A leucine near the end of a short helix marks this site, offering a hydrophobic side chain for a binder to close around. It belongs to an orphan protein, of which the sequence here may be a single domain.

Target: MTLSDYLEKLANEPKSIEFTDTMAIIDTHYRFTPCAFNNHGLLSAASENNGSCKIFAFAKLNQLSKQNTLDCFGQFYHQDVLNNPKGSDHMNIRTFMLAPEVTPFLGVTFTGEPLKAI

Starting design, an 81-residue minibinder: SRLERELAELERLHERHFARLAELYELAAAVAGRTLPSIASLAEDPNNPYAPEIARYYEIVLDLQERARAVREQIERERRQ

Predicted structure:
Amino acid sequence: MTLSDYLEKLANEPKSIEFTDTMAIIDTHYRFTPCAFNNHGLLSAASENNGSCKIFAFAKLNQLSKQNTLDCFGQFYHQDVLNNPKGSDHMNIRTFMLAPEVTPFLGVTFTGEPLKAI
Amino acid sequence: SRLERELAELERLHERHFARLAELYELAAAVAGRTLPSIASLAEDPNNPYAPEIARYYEIVLDLQERARAVREQIERERRQ
């Protein structure tokens, strides 16, 4: 699947996105280097929460909306989080959901460059 | 338009209040010295000294999100007419 095909599917059929689809697209088109990151006050060390690190970096590089960024998490967002709004799992998703719609990445920072396009 | 200006104001308020909420969460995490539960759960934790202020800003952020969602939906309805 090309990056353009993935982005089109994300825009048109967001509920059909699975987390493994997102991981495959990122790993195919980018070289990942683990780094520490801050998600609106939720801190992760390098190599912690690599899925979130990849998705937030991917979303920033491709200028994704807040909603499409959440959709990249697939079933972890659409099922685990949305079916249990007061749960304590998937903290990176739950924190990012509260971010502003227009500027969702203002509080998302990295200590390095986790994704480099191949 | 008037709805677009209202949406912009709601988004500004959301950004401001969420920035404070994020700061409070960082402070709560620093005091605890560990990964904390969700903001919703933390707002109800009687042992966290930031819980009352987190609860207040959490409710404000949720209200602003819903109000902004409603205004966006109204803008879209008027554009389809």
């Amino acid at each position: 699947m090309t990056l353009s095909d993935y982005l089109e599917k994300l825009a048109n059929e967001p509920k059909s996105i699975e987390f493994t689809d997102t991981m495959a697209i990122i790993d195919t088109h980018y070289r990942f280097t683990p780094c520490a990151f801050n998600n609106h006050g939720l801190l992760s060390a390098a190599s912690e929460n690599n899925g979130s690190c990849k998705i937030f970096a991917f979303a920033k590089l491709n200028q994704l909306s807040k909603q499409n960024t959440l959709d990249c998490f697939g079933q972890f967002y659409h099922q685990d989080v949305l079916n249990n709004p007061k749960g304590s799992d998937h903290m990176n998703i739950r924190t990012f959901m509260l971010a502003p719609e227009v500027t969702p990445f203002l509080g998302v920072t990295f200590t390095g460059e986790p994704l480099k396009a191949i | 338009s008037r709805l677009e200006r209202e949406l912009a104001e709601l988004e500004r308020l959301h950004e401001r209040h969420f920035a404070r909420l994020a700061e409070l969460y960082e402070l709560a995490a620093a005091v605890a010295g560990r990964t904390l539960p969700s903001i919703a759960s933390l707002a109800e934790d009687p042992n966290n000294p930031y819980a009352p202020e987190i609860a207040r800003y959490y409710e404000i952020v949720l209200d602003l999100q819903e109000r902004a969602r409603a205004v966006r939906e109204q803008i879209e309805r008027e554009r389809r007419q």

Every structure and binding outcome described here is computed, not measured.

At the start, the leucine, target L98, meets F18 from the binder's first helix, Y58 and V61 from its second, and I39 from the loop between them. Binder H14 and Q65 hydrogen-bond to the target backbone at L98 and M97, respectively. Each trial alters the parent, meaning the best design so far, and is judged against it.

## Trial 1: H14R and F18V

H14R and F18V alter the first helix. Besides its backbone bond, H14 touches target P100, while F18 lies against target H40, L98, A99 and P100. Predicted binding is far weaker, with no reliable bound arrangement, and the parent stays. Either the lost histidine or the lost phenyl ring could be responsible.

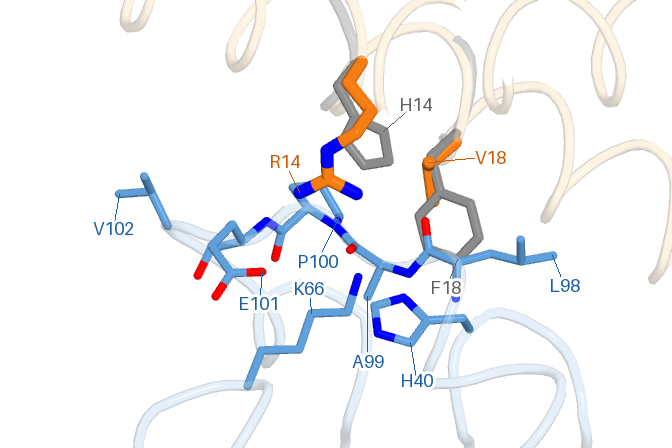
H14R and F18V near target H40, L98, A99 and P100, with old side chains gray, new ones orange and target residues blue. Throughout, dashed lines are the polar contacts of just the one model drawn; the text goes by what most predictions agree on, which may be fewer bonds.

## Trial 2: E15F

E15F puts an aromatic ring in place of a first-helix glutamate resting on target P100 and L106. Predicted affinity falls sharply, and the binder's placement becomes uncertain. Although both neighbours are nonpolar, a rigid ring may not fit where a flexible chain can turn toward water.

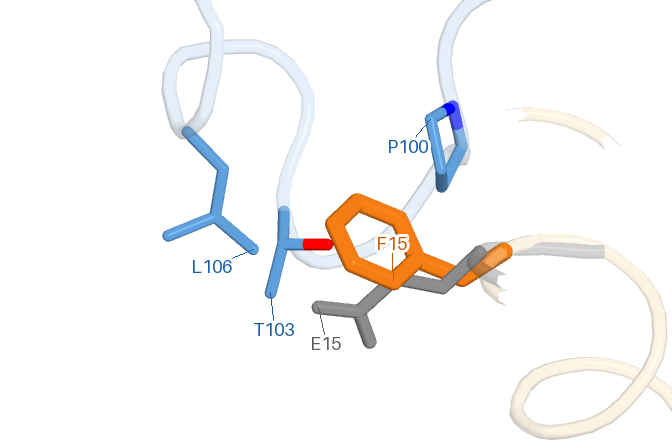
E15F beside target P100, T103 and L106, overlaid on the parent's pose.

## Trial 3: L42D

The binder's own L42, a loop residue with no lasting target contact, becomes aspartate. Predicted binding is far stronger, and L42D enters the parent.

The aspartate makes no lasting contact either, but the binder shifts. F18 and Y25 now pack against target T95, and Y25 hydrogen-bonds to it. Binder E11 leaves target V102, and H14 and E15 leave P100. The charge may favor a different loop conformation, though direct contacts do not explain the gain.

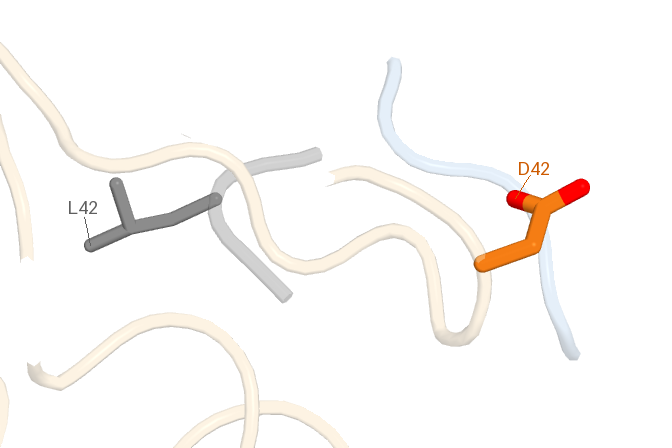
L42D, with the earlier binder overlaid on the new pose and no target residue near enough to draw.

## Trial 4: V61I

V61I adds one carbon to a second-helix side chain that touches target L98. Predicted affinity falls, so valine remains. Isoleucine still reaches L98, but binder F18 loses target T95, E26 loses target G41, and Q65 loses a hydrogen bond to target K66. The added bulk probably nudges the partners out of register.

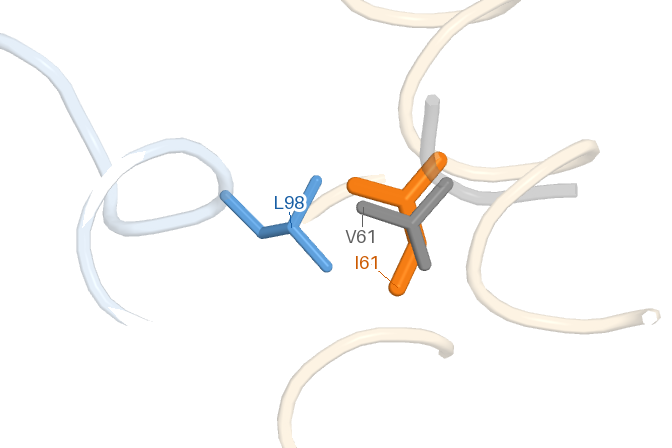
V61I next to target L98.

## Trial 5: E11Q and H14R

E11Q neutralizes a first-helix residue now without steady contact, and H14R replaces the histidine bonded to the backbone of target L98. The pair makes predicted binding much weaker and yields no dependable complex. Loss of the histidine's bond is the likelier cause, but the two effects are not separated.

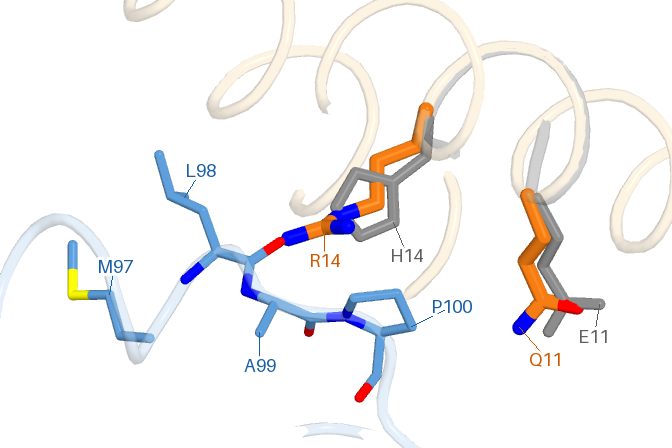
E11Q and H14R with target M97, L98, A99 and P100.

## Trial 6: H14Y and F18Y

H14Y and F18Y place tyrosines at that backbone bond and at the ring lying among target H40, T95, L98, A99 and P100. Predicted affinity falls steeply, leaving no trustworthy contacts to inspect. Aromatic character alone seems insufficient: tyrosine may be too long at position 14, or bury an unpaired hydroxyl at 18.

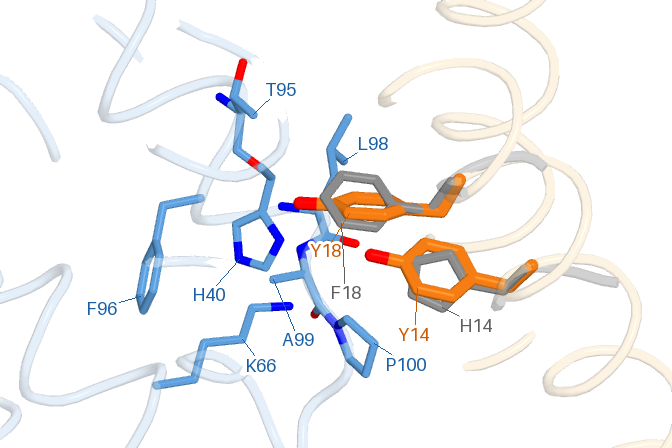
H14Y and F18Y with target H40, T95, L98 and P100.

## Trial 7: Y25D

Y25D replaces a first-helix tyrosine that covers target G41, L42, M91 and T95 and hydrogen-bonds to the last. Predicted binding is far weaker, and no convincing pose emerges. A short carboxylate presumably cannot cover this largely nonpolar patch and is costly to remove from water.

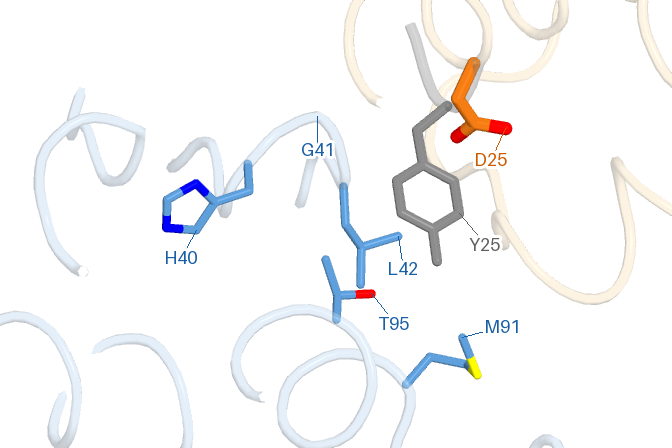
Y25D among target G41, L42, M91 and T95.

## Trial 8: F18V

F18V now comes alone, removing the ring between target H40 and the T95 to P100 stretch. Predicted affinity falls a long way, and the binder cannot be placed with confidence. This substitution is therefore damaging by itself, probably because valine, though hydrophobic, cannot span the same surface.

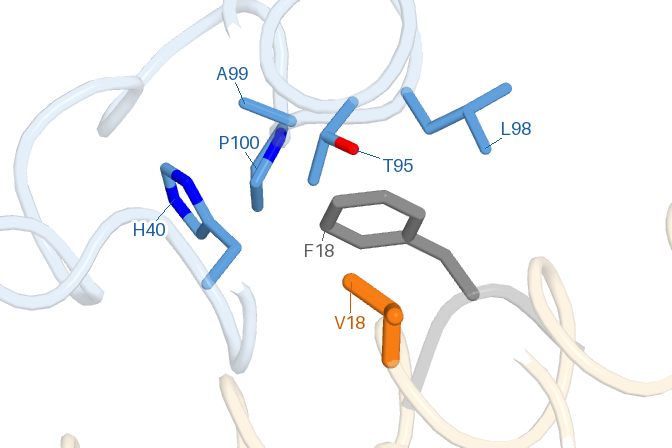
F18V among target H40, T95, L98, A99 and P100.

## Trial 9: V61K

V61K exchanges the valine against target L98 for a long, charged side chain. The result is much weaker predicted binding, without a settled pose. Together with V61I, this suggests a snug nonpolar space with little tolerance for extra length or charge.

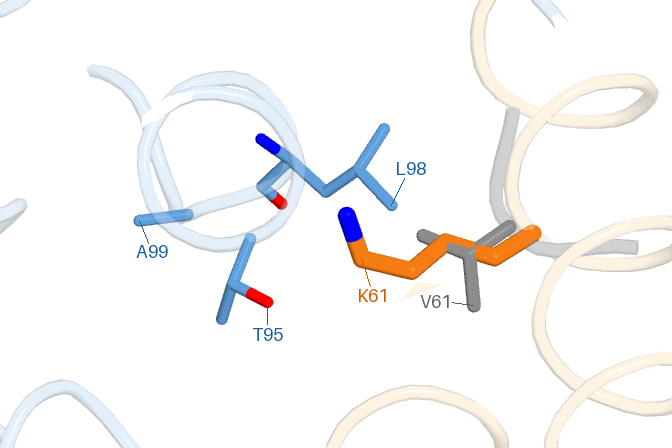
V61K near target T95, L98 and A99, overlaid on the parent's pose.

## Trial 10: Q65L

Q65L removes a second-helix amide that hydrogen-bonds to target K66 and the M97 backbone, on a side chain that also touches L98. Predicted affinity falls heavily, and the modelled complex is unreliable. Leucine is similar in size but cannot form those bonds, so polar recognition appears to matter here.

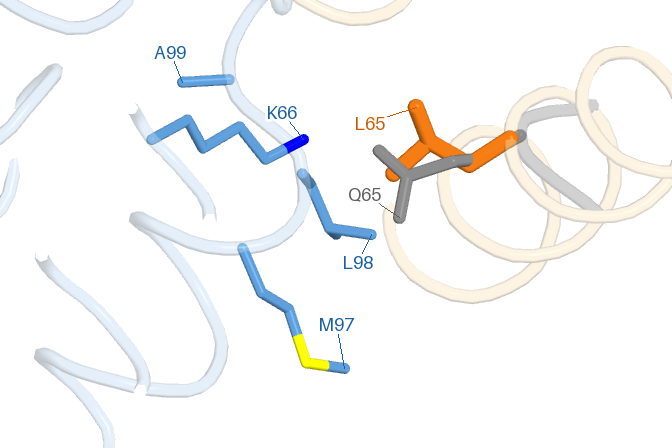
Q65L near target K66, M97, L98 and A99.

## Trial 11: F18V and I39D

F18V again removes the ring beside target L98, while I39D charges a loop residue that only grazes target S88 and M91. Predicted binding is far weaker, with no clear docking position. F18V alone suffices for such a loss, so all that can be said of I39D is that it provides no rescue.

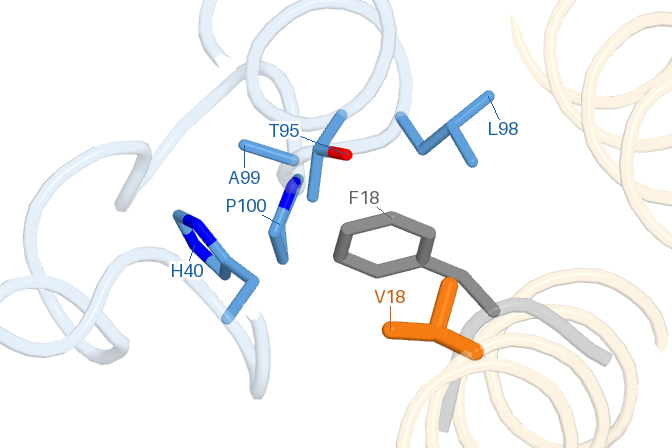
F18V, one substitution of the pair, with target H40, T95, L98 and P100.

## Trial 12: P37V

P37V replaces a loop proline that brushes target L42. Predicted affinity is essentially unchanged, and the parent keeps proline. Valine does pack against that leucine, but the closer contact may be offset by greater loop flexibility.

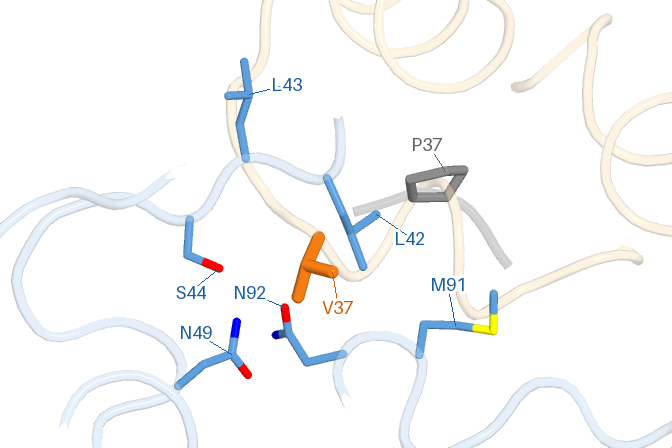
P37V near target L42, L43, S44 and M91.

## Trial 13: A22L

A22L enlarges a first-helix alanine that sits against target H40. Predicted binding becomes much weaker, and no credible pose is found. The helix probably passes so close to the target here that a methyl group fits and leucine does not.

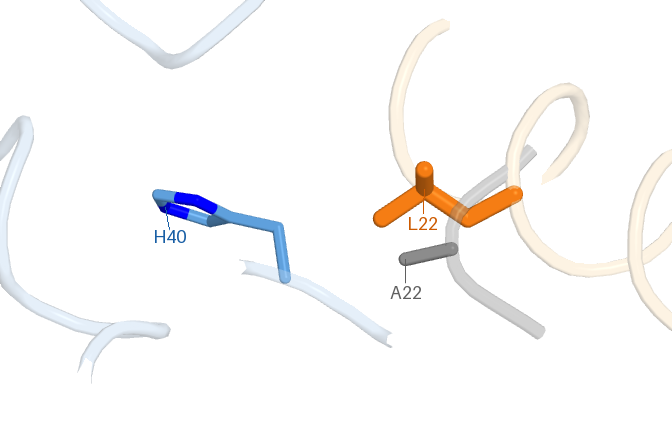
A22L beside target H40.

## Trial 14: I39E

I39E puts glutamate in place of the loop isoleucine at the fringe of target S88 and M91. Predicted affinity rises, and the substitution joins L42D in the parent. Glutamate has no persistent target partner, and binder Q65 loses its bond to target K66, so the contacts leave the gain unexplained. A polar residue may simply suit this part of the loop.

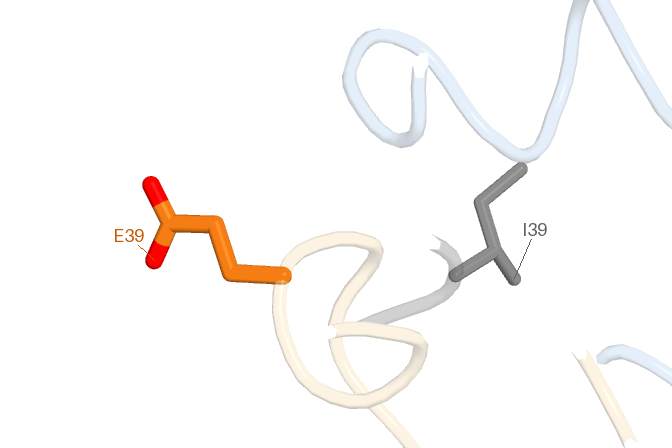
I39E, with the earlier binder overlaid on the new pose and no target residue within drawing range.

## Trial 15: Y58K

Y58K replaces a second-helix tyrosine that lies against target K86, R94 and L98 and hydrogen-bonds to R94 and the P85 backbone. Predicted binding is weaker, so tyrosine stays.

Lysine only skims target G87 and M91. Binder E15 regains target P100, but Y25 loses its bond to T95 and binder L62 leaves P85. The likely costs are the missing ring and hydroxyl, and a positive charge near the target's K86 and R94.

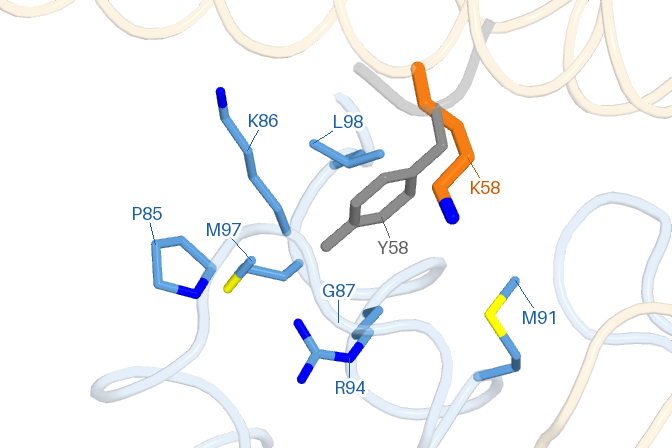
Y58K among target P85, K86, G87, M91, R94 and L98.

## Trial 16: Y25F and S41Y

Y25F removes the hydroxyl bonded to target T95, and S41Y enlarges a loop serine in glancing contact with target S88. Predicted affinity rises, and both are carried forward.

F25 keeps the packing against target G41, L42, M91 and T95. Y41 rests on target S88 and M91 and makes a backbone hydrogen bond to S88. Nearby, binder S38 gains target L42, and E39 pairs backbone to backbone with target H90. A better-seated loop plausibly explains the gain, though neither substitution is tested alone.

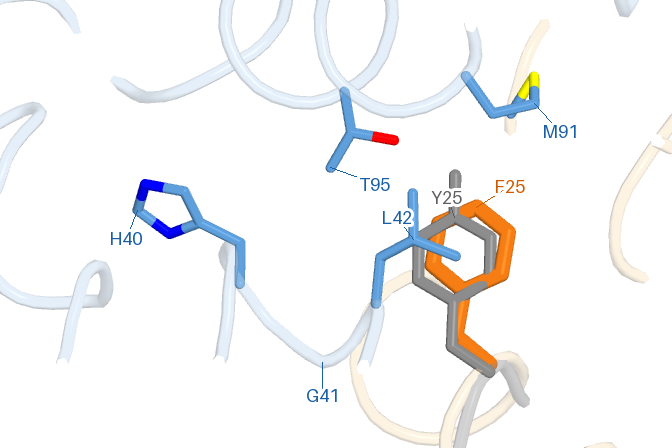
Y25F among target H40, G41, L42, M91 and T95.

## The resulting design

The best design carries Y25F, I39E, S41Y and L42D, and its predicted binding is far stronger than that of the start, with a confidently modelled interface.

Final sequence: SRLERELAELERLHERHFARLAELFELAAAVAGRTLPSEAYDAEDPNNPYAPEIARYYEIVLDLQERARAVREQIERERRQ

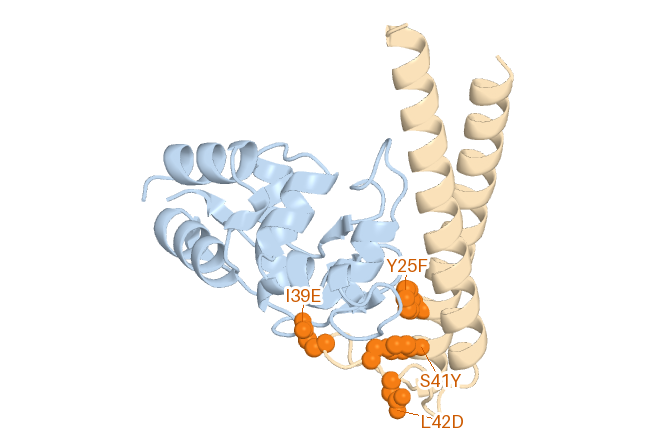
The whole final complex, with the target pale blue, the binder pale orange and side chains that differ from the start as orange spheres.

The predictions favor a close-fitting collar around target L98, built from binder F18, Y58, V61 and L62. Position 18 suits a phenyl ring, 58 a tyrosine that both packs and hydrogen-bonds, and 61 a compact nonpolar group. At the rim, H14 and Q65 bond to the target backbone and are best retained, although H14 is only ever changed alongside another residue.

A second patch, around target L42, M91 and T95, favors an aromatic ring at binder position 25, whose hydroxyl is dispensable at least when Y41 is present. The binder's loop does well with acidic side chains at 39 and 42, which need no target partner, and with tyrosine at 41, tested only together with F25.

The predictions disfavor extra bulk at binder positions 15, 22 and 61, charge at 25, 58 and 61, a short side chain at 18, and a purely hydrophobic one at 65.